Minibinder mutations against the Regulator of CtrA degradation

A methionine lies in the middle of the helical face bound here on the Regulator of CtrA degradation, with hydrophobic side chains around it and charged ones toward the rim. The starting design was a helical minibinder of 94 residues.

Target sequence: MTGNSAESAVAGNITTISFAERMATSEGFATLFREGMALLEETADYLDGPGRDSSRHLSRLGSLAYATESMKLTTRLMQVASWLLLQRAVNDGEMSPDQAAEEKSKVRLEQPEDQERSTAFDELPQELMALIDRSLRLQSRVRHLDRQLNAAPAPARAAPNAVTAQLARVESVFGGSGD

Starting binder: DDEYVDKFIKFIEKIIDRYYRIIKDIFDEEADDEDEEEAKKLAKEFILEAAQYIILSLIIIRLKGRLGDPDDIKDYKEAFKKEAKELLEEIEEN

This is the structural model for those sequences.
């Protein structure tokens, strides 16, 4: 009796795809997008002004940690912002989901370095630590949405789904008898 | 909107320039040979990683240009390419 696994998989996949698509085009996405772009701007402003001033007071190891962690932060924001802009292009009808998936495959939403802290991390200015923390939370939210959008298996990838849907429409139009 | 794509491009340009300067400042005044090589490695890795997002920025610029602004996009591409090339040459020279 193997019906449990097959039935569960089909129902779960269909529900997951539909829900994730609605989340990607929802008010929640608009909020996430604005948060990402704001964080990008705040980070640029920090590094251009207050961050440079604060970094002058760090030890040598602290200065190395500053350079390393700020590089990780800005790389993470480039990745997240790229993902958000691609998804917005899909939502606006300017790019197909397949085109966006191709470009998103070039975007790394996780770096091995994100899992490690520099030796002198605790010497970093509090403002930089706050930006890092916000960026990690934002990255986590974007990765979660990305995984939900990509969880669909591809029978519809989907010549089969397109063909199946076409056949079903033909049969419904002809009342199953026009044959 | 144009506003968010422009902010993203500006972010990339600013961050590439600032990172090179930050790394150079850390190591130019008190660097020994080991610290100087580490600073060069960090700068190279950052510029190479950012280069992936230069291409993505050009794709995003194309989307904006389909909304009717192709001359701005061409100007951004050439300026960005020029700035990235200059930074890579400075790293190799030093």
């Amino acid at each position: 009796m193997t019906g449990n696994s097959a039935e569960s998989a089909v129902a779960g996949n269909i529900t997951t795809i539909s829900f994730a698509e609605r989340m990607a085009t929802s008010e929640g996405f608009a909020t996430l997008f604005r948060e990402g772009m704001a964080l990008l701007e705040e980070t640029a402003d920090y590094l251009d002004g207050p961050g440079r001033d604060s970094s002058r007071h760090l030890s040598r190891l602290g200065s190395l940690a500053y350079a390393t962690e700020s590089m990780k932060l800005t790389t993470r924001l480039m990745q997240v912002a790229s993902w958000l802009l691609l998804q917005r292009a899909v939502n606006d009808g300017e790019m197909s989901p397949d085109q966006a998936a191709e470009e998103k495959s070039k975007v790394r939403l996780e770096q091995p370095e994100d899992q490690e802290r520099s030796t002198a991390f605790d010497e970093l200015p509090q403002e930089l630590m706050a930006l890092i923390d916000r960026s990690l939370r934002l990255q986590s939210r974007v990765r979660h949405l990305d995984r939900q959008l990509n969880a669909a298996p591809a029978p519809a990838r989907a010549a089969p789904n397109a063909v199946t849907a076409q056949l079903a429409r033909v049969e419904s139009v002809f009342g199953g008898s026009g044959d | 909107d144009d506003e968010y794509v422009d902010k993203f491009i500006k972010f990339i340009e600013k961050i590439i320039d600032r990172y090179y300067r930050i790394i150079k400042d850390i190591f130019d005044e008190e660097a020994d040979d080991e610290d100087e090589e580490e600073a060069k490695k960090l700068a190279k890795e950052f510029i190479l990683e950012a280069a992936q997002y230069i291409i993505l920025s050009l794709i995003i610029i194309r989307l904006k240009g389909r909304l009717g602004d192709p001359d701005d996009i061409k100007d951004y591409k050439e300026a960005f390419k020029k700035e990235a090339k200059e930074l890579l040459e400075e790293i190799e020279e030093n």

All structures and binding outcomes here were computed, and none was measured. A script chose the binder mutations, and each round was built on and compared with the best design so far.

Round 1 made F8Y/R18Q in the first helix. Phe8 had rested against the target's Leu40, Met78, Ala81, Ser82 and Leu85, and Arg18 had formed a salt bridge with target Asp48. The pair was predicted to be neutral and was set aside. Tyr8 lost Leu40 but hydrogen-bonded to Ser82 and the Met78 backbone, while Gln18 lay against target Leu47 and Asp48. The new contacts may have offset the losses.

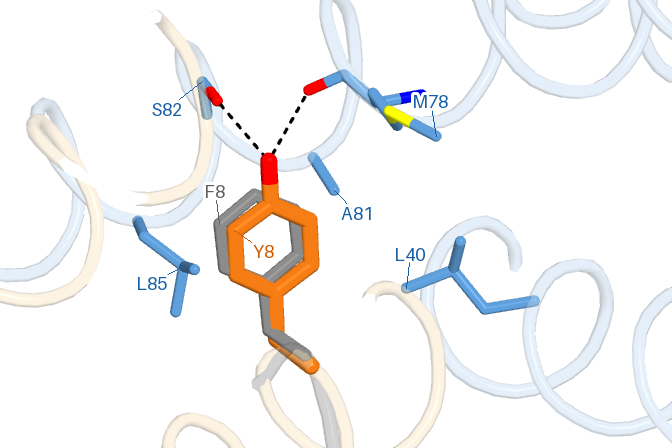
F8Y beside target Leu40, Met78, Ala81, Ser82 and Leu85, with the old side chain gray, the new one orange and target residues blue. The close-ups each come from a single predicted structure, whose polar contacts are dashed; only those that persist from model to model count as bonds in the text.

Round 2 tried D35S/E38F in the second helix, where Asp35 had paired with target Arg60 and Glu38 had grazed target Leu64. Predicted affinity held steady, and neither was kept. Ser35 had no stable partner and Phe38 only brushed the target's Leu64 and Thr68, suggesting that the salt bridge was dispensable and the ring found little to cover.

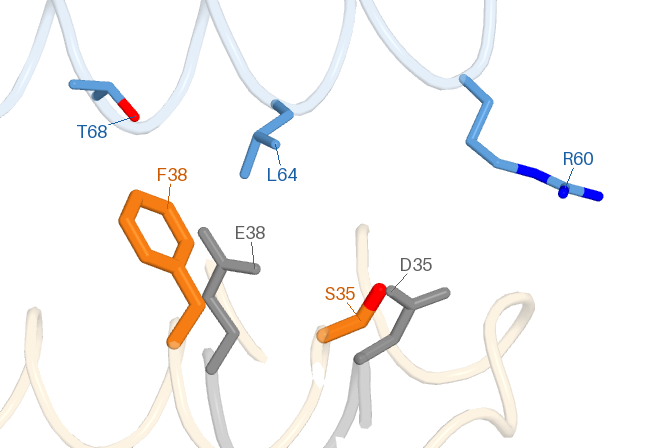
D35S/E38F with target Arg60, Leu64 and Thr68.

In round 3, K7L/A50L replaced a lysine bridged to target Glu41 and an alanine touching target Met78. The modelled interface was about as good as before, so the starting design stayed. Leu7 met the target's Met37 and Glu41, and Leu50 still met Met78. Added hydrophobic contact perhaps just compensated for the lost charge pair.

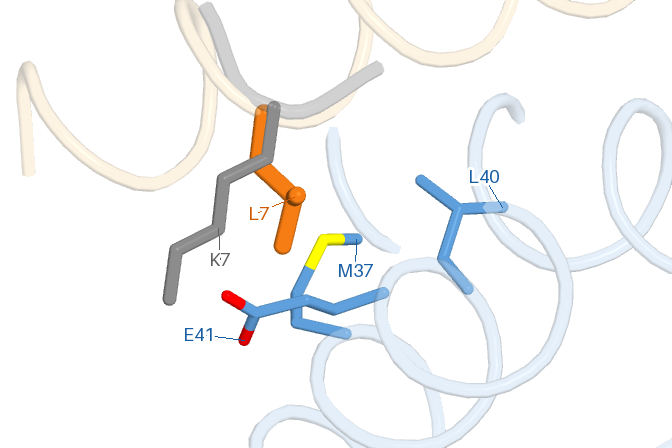
K7L near target Met37, Leu40 and Glu41.

Round 4 introduced R18L/I22M, changing the arginine paired with target Asp48 and an isoleucine lying against target Tyr66. This was a better predicted binder and became the best design so far. The pose shifted: Leu18 settled against target Leu47, and Met22 reached target Ala67 as well as Tyr66. Binder Glu29 also paired with target Arg60, and binder Leu42 met target Thr68. Nonpolar side chains probably suited this stretch, though neither mutation was tested alone.

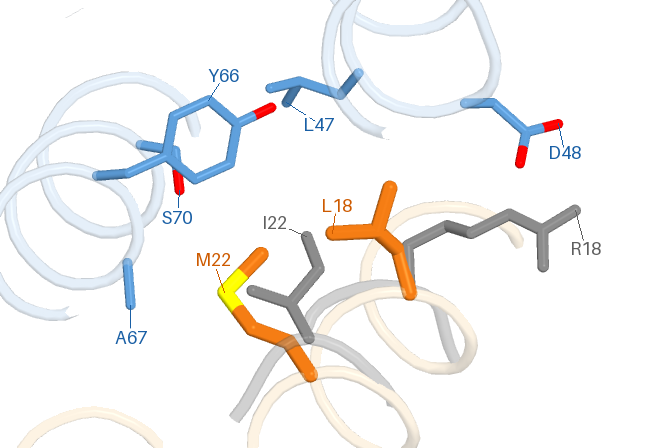
R18L/I22M with target Leu47, Asp48, Tyr66, Ala67 and Ser70.

Round 5 tested L56I in the second helix, at a leucine that now only skimmed the target's Glu103 and Val107. Predicted binding was essentially unchanged, and the leucine stayed. Ile56 touched target Leu86, and binder Ile60 gained target Leu85. Either aliphatic shape apparently fitted.

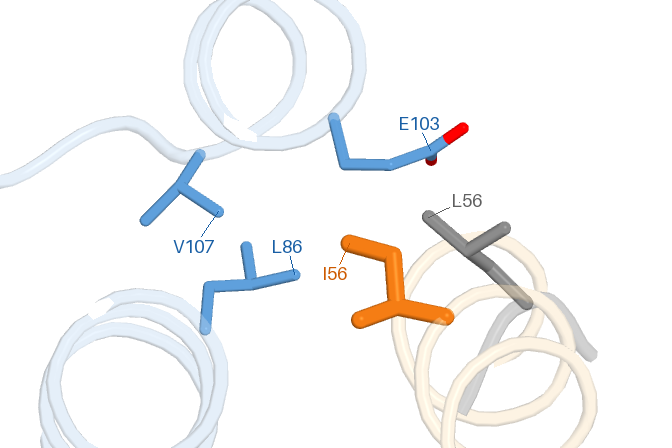
L56I with target Leu86, Glu103 and Val107, the old binder laid onto the new pose.

Round 6 combined K7Y/L18A, removing Lys7's salt bridge to target Glu41 and the leucine beside target Leu47. The modelled interface deteriorated, and both were dropped. Tyr7 hardly reached Glu41, and Ala18 had no steady contact. Binder Phe8 also lost target Leu40, and binder Phe11 lost target Thr74 and Met78. Alanine may have been too short to support the helix, although the tyrosine could share the blame.

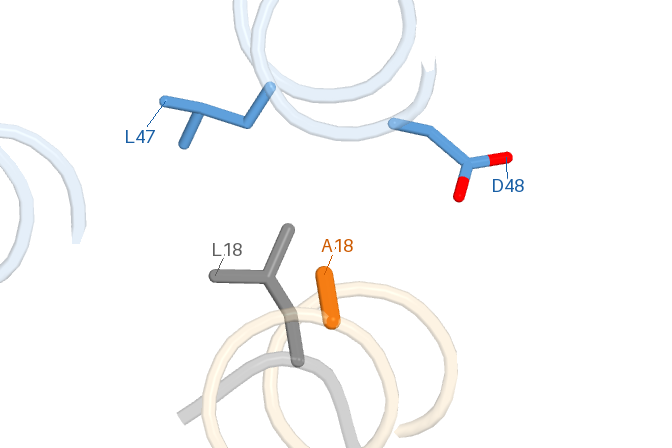
L18A with target Leu47 and Asp48.

Round 7 made L56K/I60V. Leu56 had been at the fringe of the target's Glu103 and Val107, and Ile60 had leaned on target Leu86. The result, a poorer predicted binder, was discarded. Lys56 merely grazed target Lys106, while Val60 met the target's Ser82, Leu86 and Val107 in a shifted pose. Binder Lys14 lost its salt bridge to target Asp48. A charge near another lysine, or the shorter valine, could have unsettled the fit.

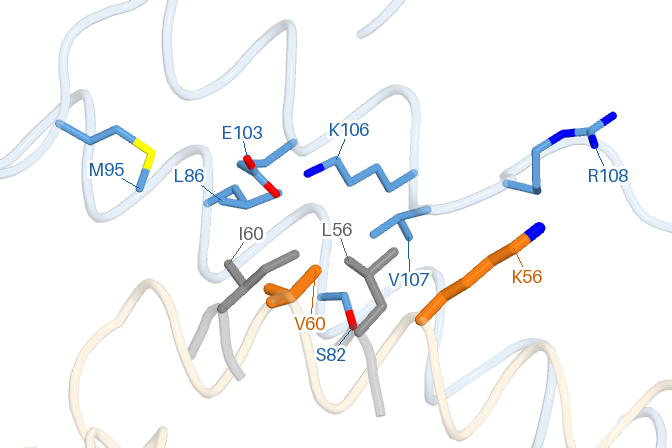
L56K/I60V among target Ser82, Leu86, Glu103, Lys106 and Val107.

In round 8, D1N altered the binder's first residue, which had no steady target contact in the best design so far. The mutation was predicted to be neutral and was not adopted. Asn1 found no partner either, as might be expected of a loose terminus.

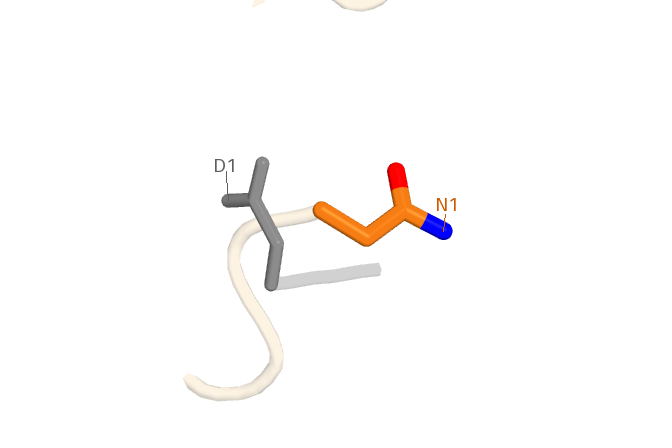
D1N, with the old binder laid onto the new pose and no target residue close enough to draw.

Round 9 shortened side chains in the second helix with E49D/I60V. Glu49 had formed a salt bridge with target Arg108, and Ile60 had touched target Leu86. Predicted affinity decreased, so neither was retained. Asp49 lost the bridge and sat near the like charge of target Glu113, while Val60 met target Leu85. Aspartate plausibly lacked the reach, but I60V, shared with round 7, may also have cost something.

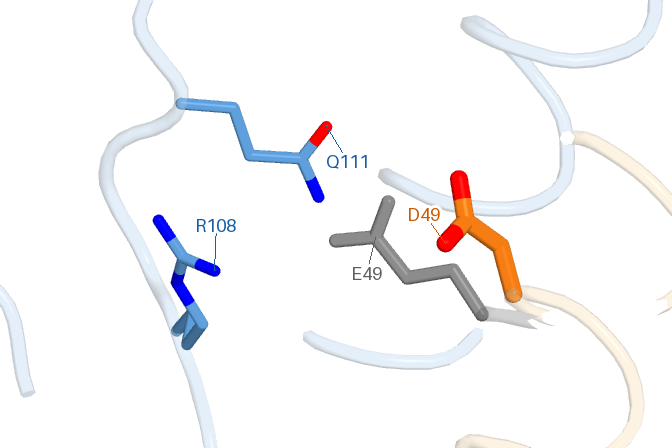
E49D with target Arg108 and Gln111.

Round 10 tried F8H at the ring nestled among the target's Leu40, Met78, Ala81 and Leu85. It was predicted to be deleterious and was rejected. His8 kept only Leu85, and binder Phe11 lost target Thr74. Since tyrosine had been tolerated in round 1, this hydrophobic patch seemed to need a larger, less polar ring than histidine's.

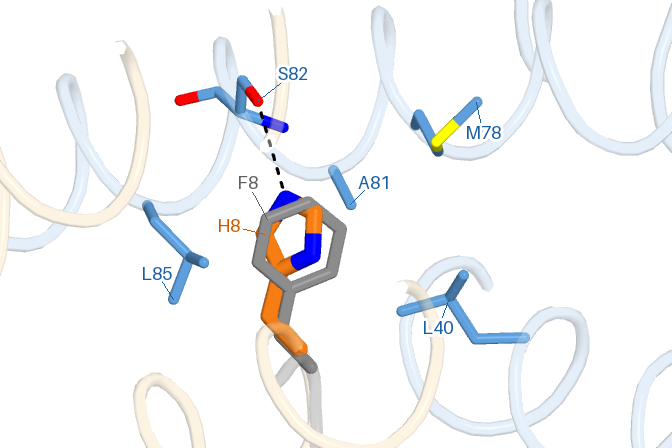
F8H with target Leu40, Met78, Ala81, Ser82 and Leu85.

Round 11 brought in Y4P/L42V. Tyr4, early in the first helix, had contacted the target's Phe33, Met37 and Arg88, and Leu42, in the second, had touched target Thr68. The modelled interface improved, and both were carried forward. Pro4 retained Phe33 and Met37, while Val42 added target Met71 and Lys72. Binder Gln52 also gained a hydrogen bond to the backbone of target Lys106. Proline is often tolerated in a helix's first turn, and smaller side chains may have allowed closer seating, but the credit could not be divided.

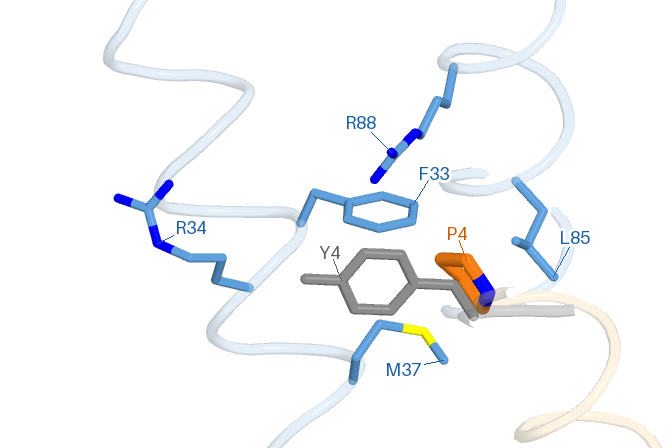
Y4P with target Phe33, Arg34, Met37, Leu85 and Arg88.

Round 12 placed E30Y in the loop after the first helix, where the glutamate had no steady target partner. Predicted affinity fell, and Glu30 stayed. Tyr30 lay against target Arg60 and hydrogen-bonded to its backbone, but the pose moved. Salt bridges from binder Glu36 to Arg60 and from binder Lys14 to target Asp48 disappeared, so the ring probably displaced more than it supplied.

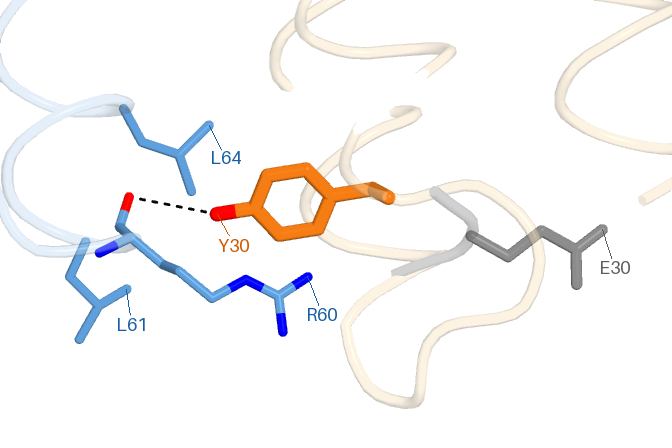
E30Y with target Arg60, Leu61 and Leu64.

In round 13, F46Y added a hydroxyl to a second-helix ring that had touched target Met78. It was neither a better nor a poorer predicted binder, and was not kept. In a shifted pose, Tyr46 met the target's Thr68, Met71, Lys72 and Glu113 instead, while binder Tyr19 lost target Ser70. One set of contacts seemed to have been traded for an equivalent one.

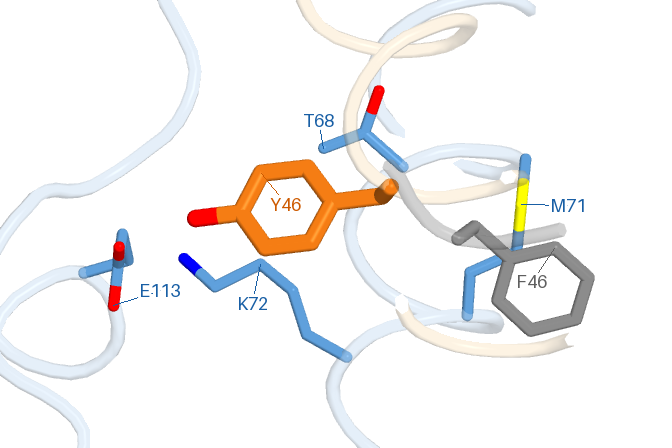
F46Y with target Thr68, Met71, Lys72 and Glu113, the old binder laid onto the new pose.

Round 14 made V5S/E36D. Val5, in the first helix, had rested on target Leu85, and Glu36, in the second, had paired with target Arg60. The modelled interface deteriorated sharply, and the pair was discarded. Ser5 scarcely reached Leu85 and Asp36 lost steady contact, although binder Asp35 took up Arg60 as the pose shifted. Weakening both ends of the interface together may explain the large drop.

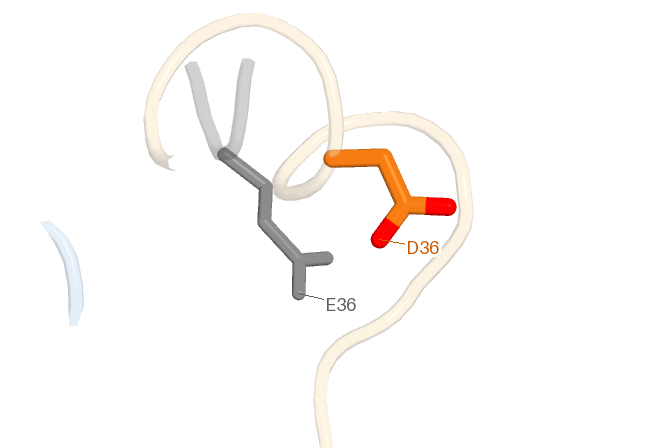
E36D, with the old binder laid onto the new pose and no target residue close enough to draw.

Round 15 tested E38D/F46I, at a glutamate near the like charge of target Glu116 and the phenylalanine against target Met78. This much poorer predicted binder was also set aside. Asp38 had no stable contact, and Ile46 touched target Met71 instead of Met78. The pose shifted, breaking the salt bridges of binder Lys14 and Glu36. Losing the aromatic ring was the likelier cause, given the earlier tolerance of Tyr46 and Phe38, but it was not isolated.

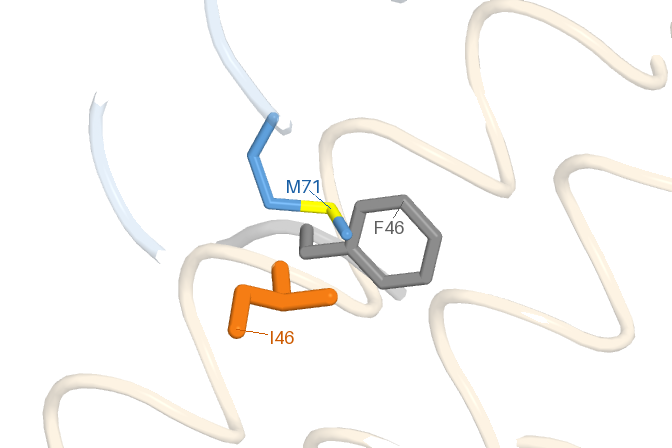
F46I with target Met71, the old binder laid onto the new pose.

Round 16 introduced Y19H in the first helix. Tyr19 had lain against the target's Ser70, Met71 and Thr74, hydrogen-bonding to Thr74 and the backbone of the other two. The mutation was predicted to be beneficial and joined the best design so far. His19 kept those neighbours without the hydrogen bonds. Binder Ile15 gained target Met78, binder Phe46 gained Met71, and binder Glu49 hydrogen-bonded to target Gln79. The smaller ring perhaps let the surrounding residues settle closer.

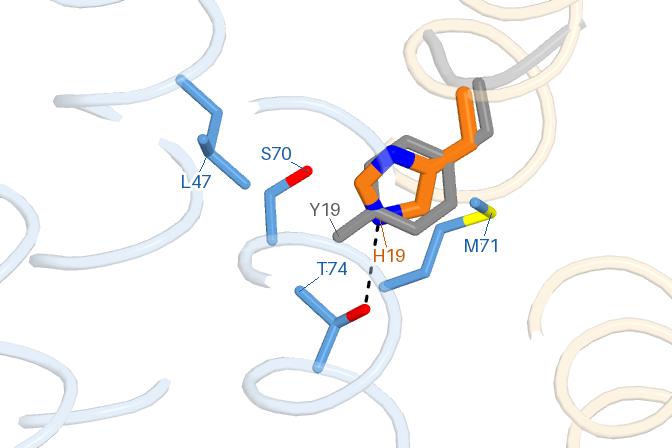
Y19H with target Leu47, Ser70, Met71 and Thr74, the old binder laid onto the new pose.

Round 17 made E45N/E49L. Both glutamates had formed salt bridges with target Arg108, and Glu49 had also contacted the target's Thr75 and Gln79. Predicted affinity decreased, and the glutamates stayed. The pose shifted, leaving Asn45 just brushing target Glu113 and Leu49 against target Met71 and Thr75. As in round 9, losing the pairing with Arg108 was a plausible cause.

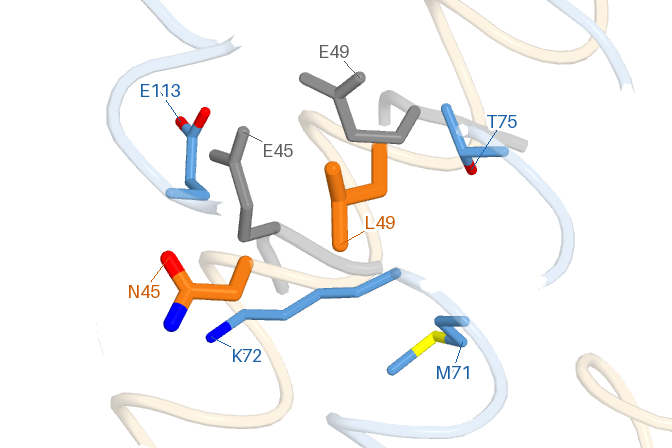
E45N/E49L with target Met71, Lys72, Thr75 and Glu113, the old binder laid onto the new pose.

The best design overall came from round 16 and carried Y4P/R18L/Y19H/I22M/L42V. It was a far better predicted binder than the start, with a confidently modelled interface.

Final binder: DDEPVDKFIKFIEKIIDLHYRMIKDIFDEEADDEDEEEAKKVAKEFILEAAQYIILSLIIIRLKGRLGDPDDIKDYKEAFKKEAKELLEEIEEN

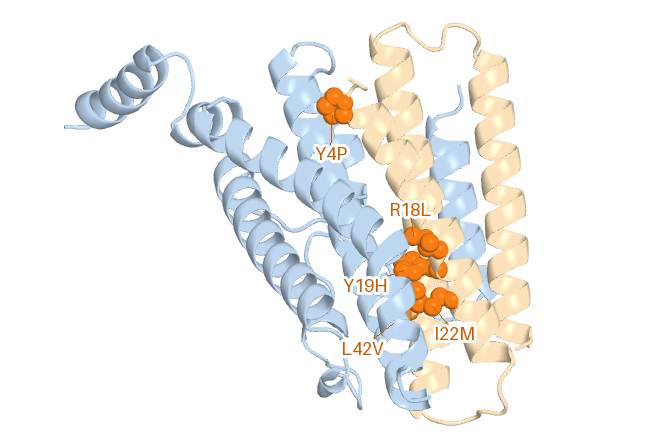
The final complex, with the target pale blue, the binder pale orange and side chains that differ from the start as orange spheres.

The predictions favored a hydrophobic core around the target's Met78, supplied by binder Phe8, Ile12, Ile15, Phe46, Ala50 and Tyr53, with Phe11 alongside. Binder positions 8 and 46 did best with phenylalanine or tyrosine. Along the first helix, the predictions preferred Leu18 and Met22 together, facing the target's Leu47, Tyr66 and Ala67, and a compact histidine at 19 against target Ser70, Met71 and Thr74. The smaller Pro4 and Val42 were favored as a pair. At the rim, the favored design kept binder glutamates at 45 and 49 for target Arg108 and at 36 for target Arg60, with Lys14 facing target Asp48.

The predictions argued against histidine at binder position 8 and tyrosine at loop position 30. On weaker evidence, from paired mutations, they also disfavored serine at 5, alanine at 18, isoleucine at 46, lysine at 56, valine at 60, and shortening or neutralizing the glutamates that reached the target's arginines.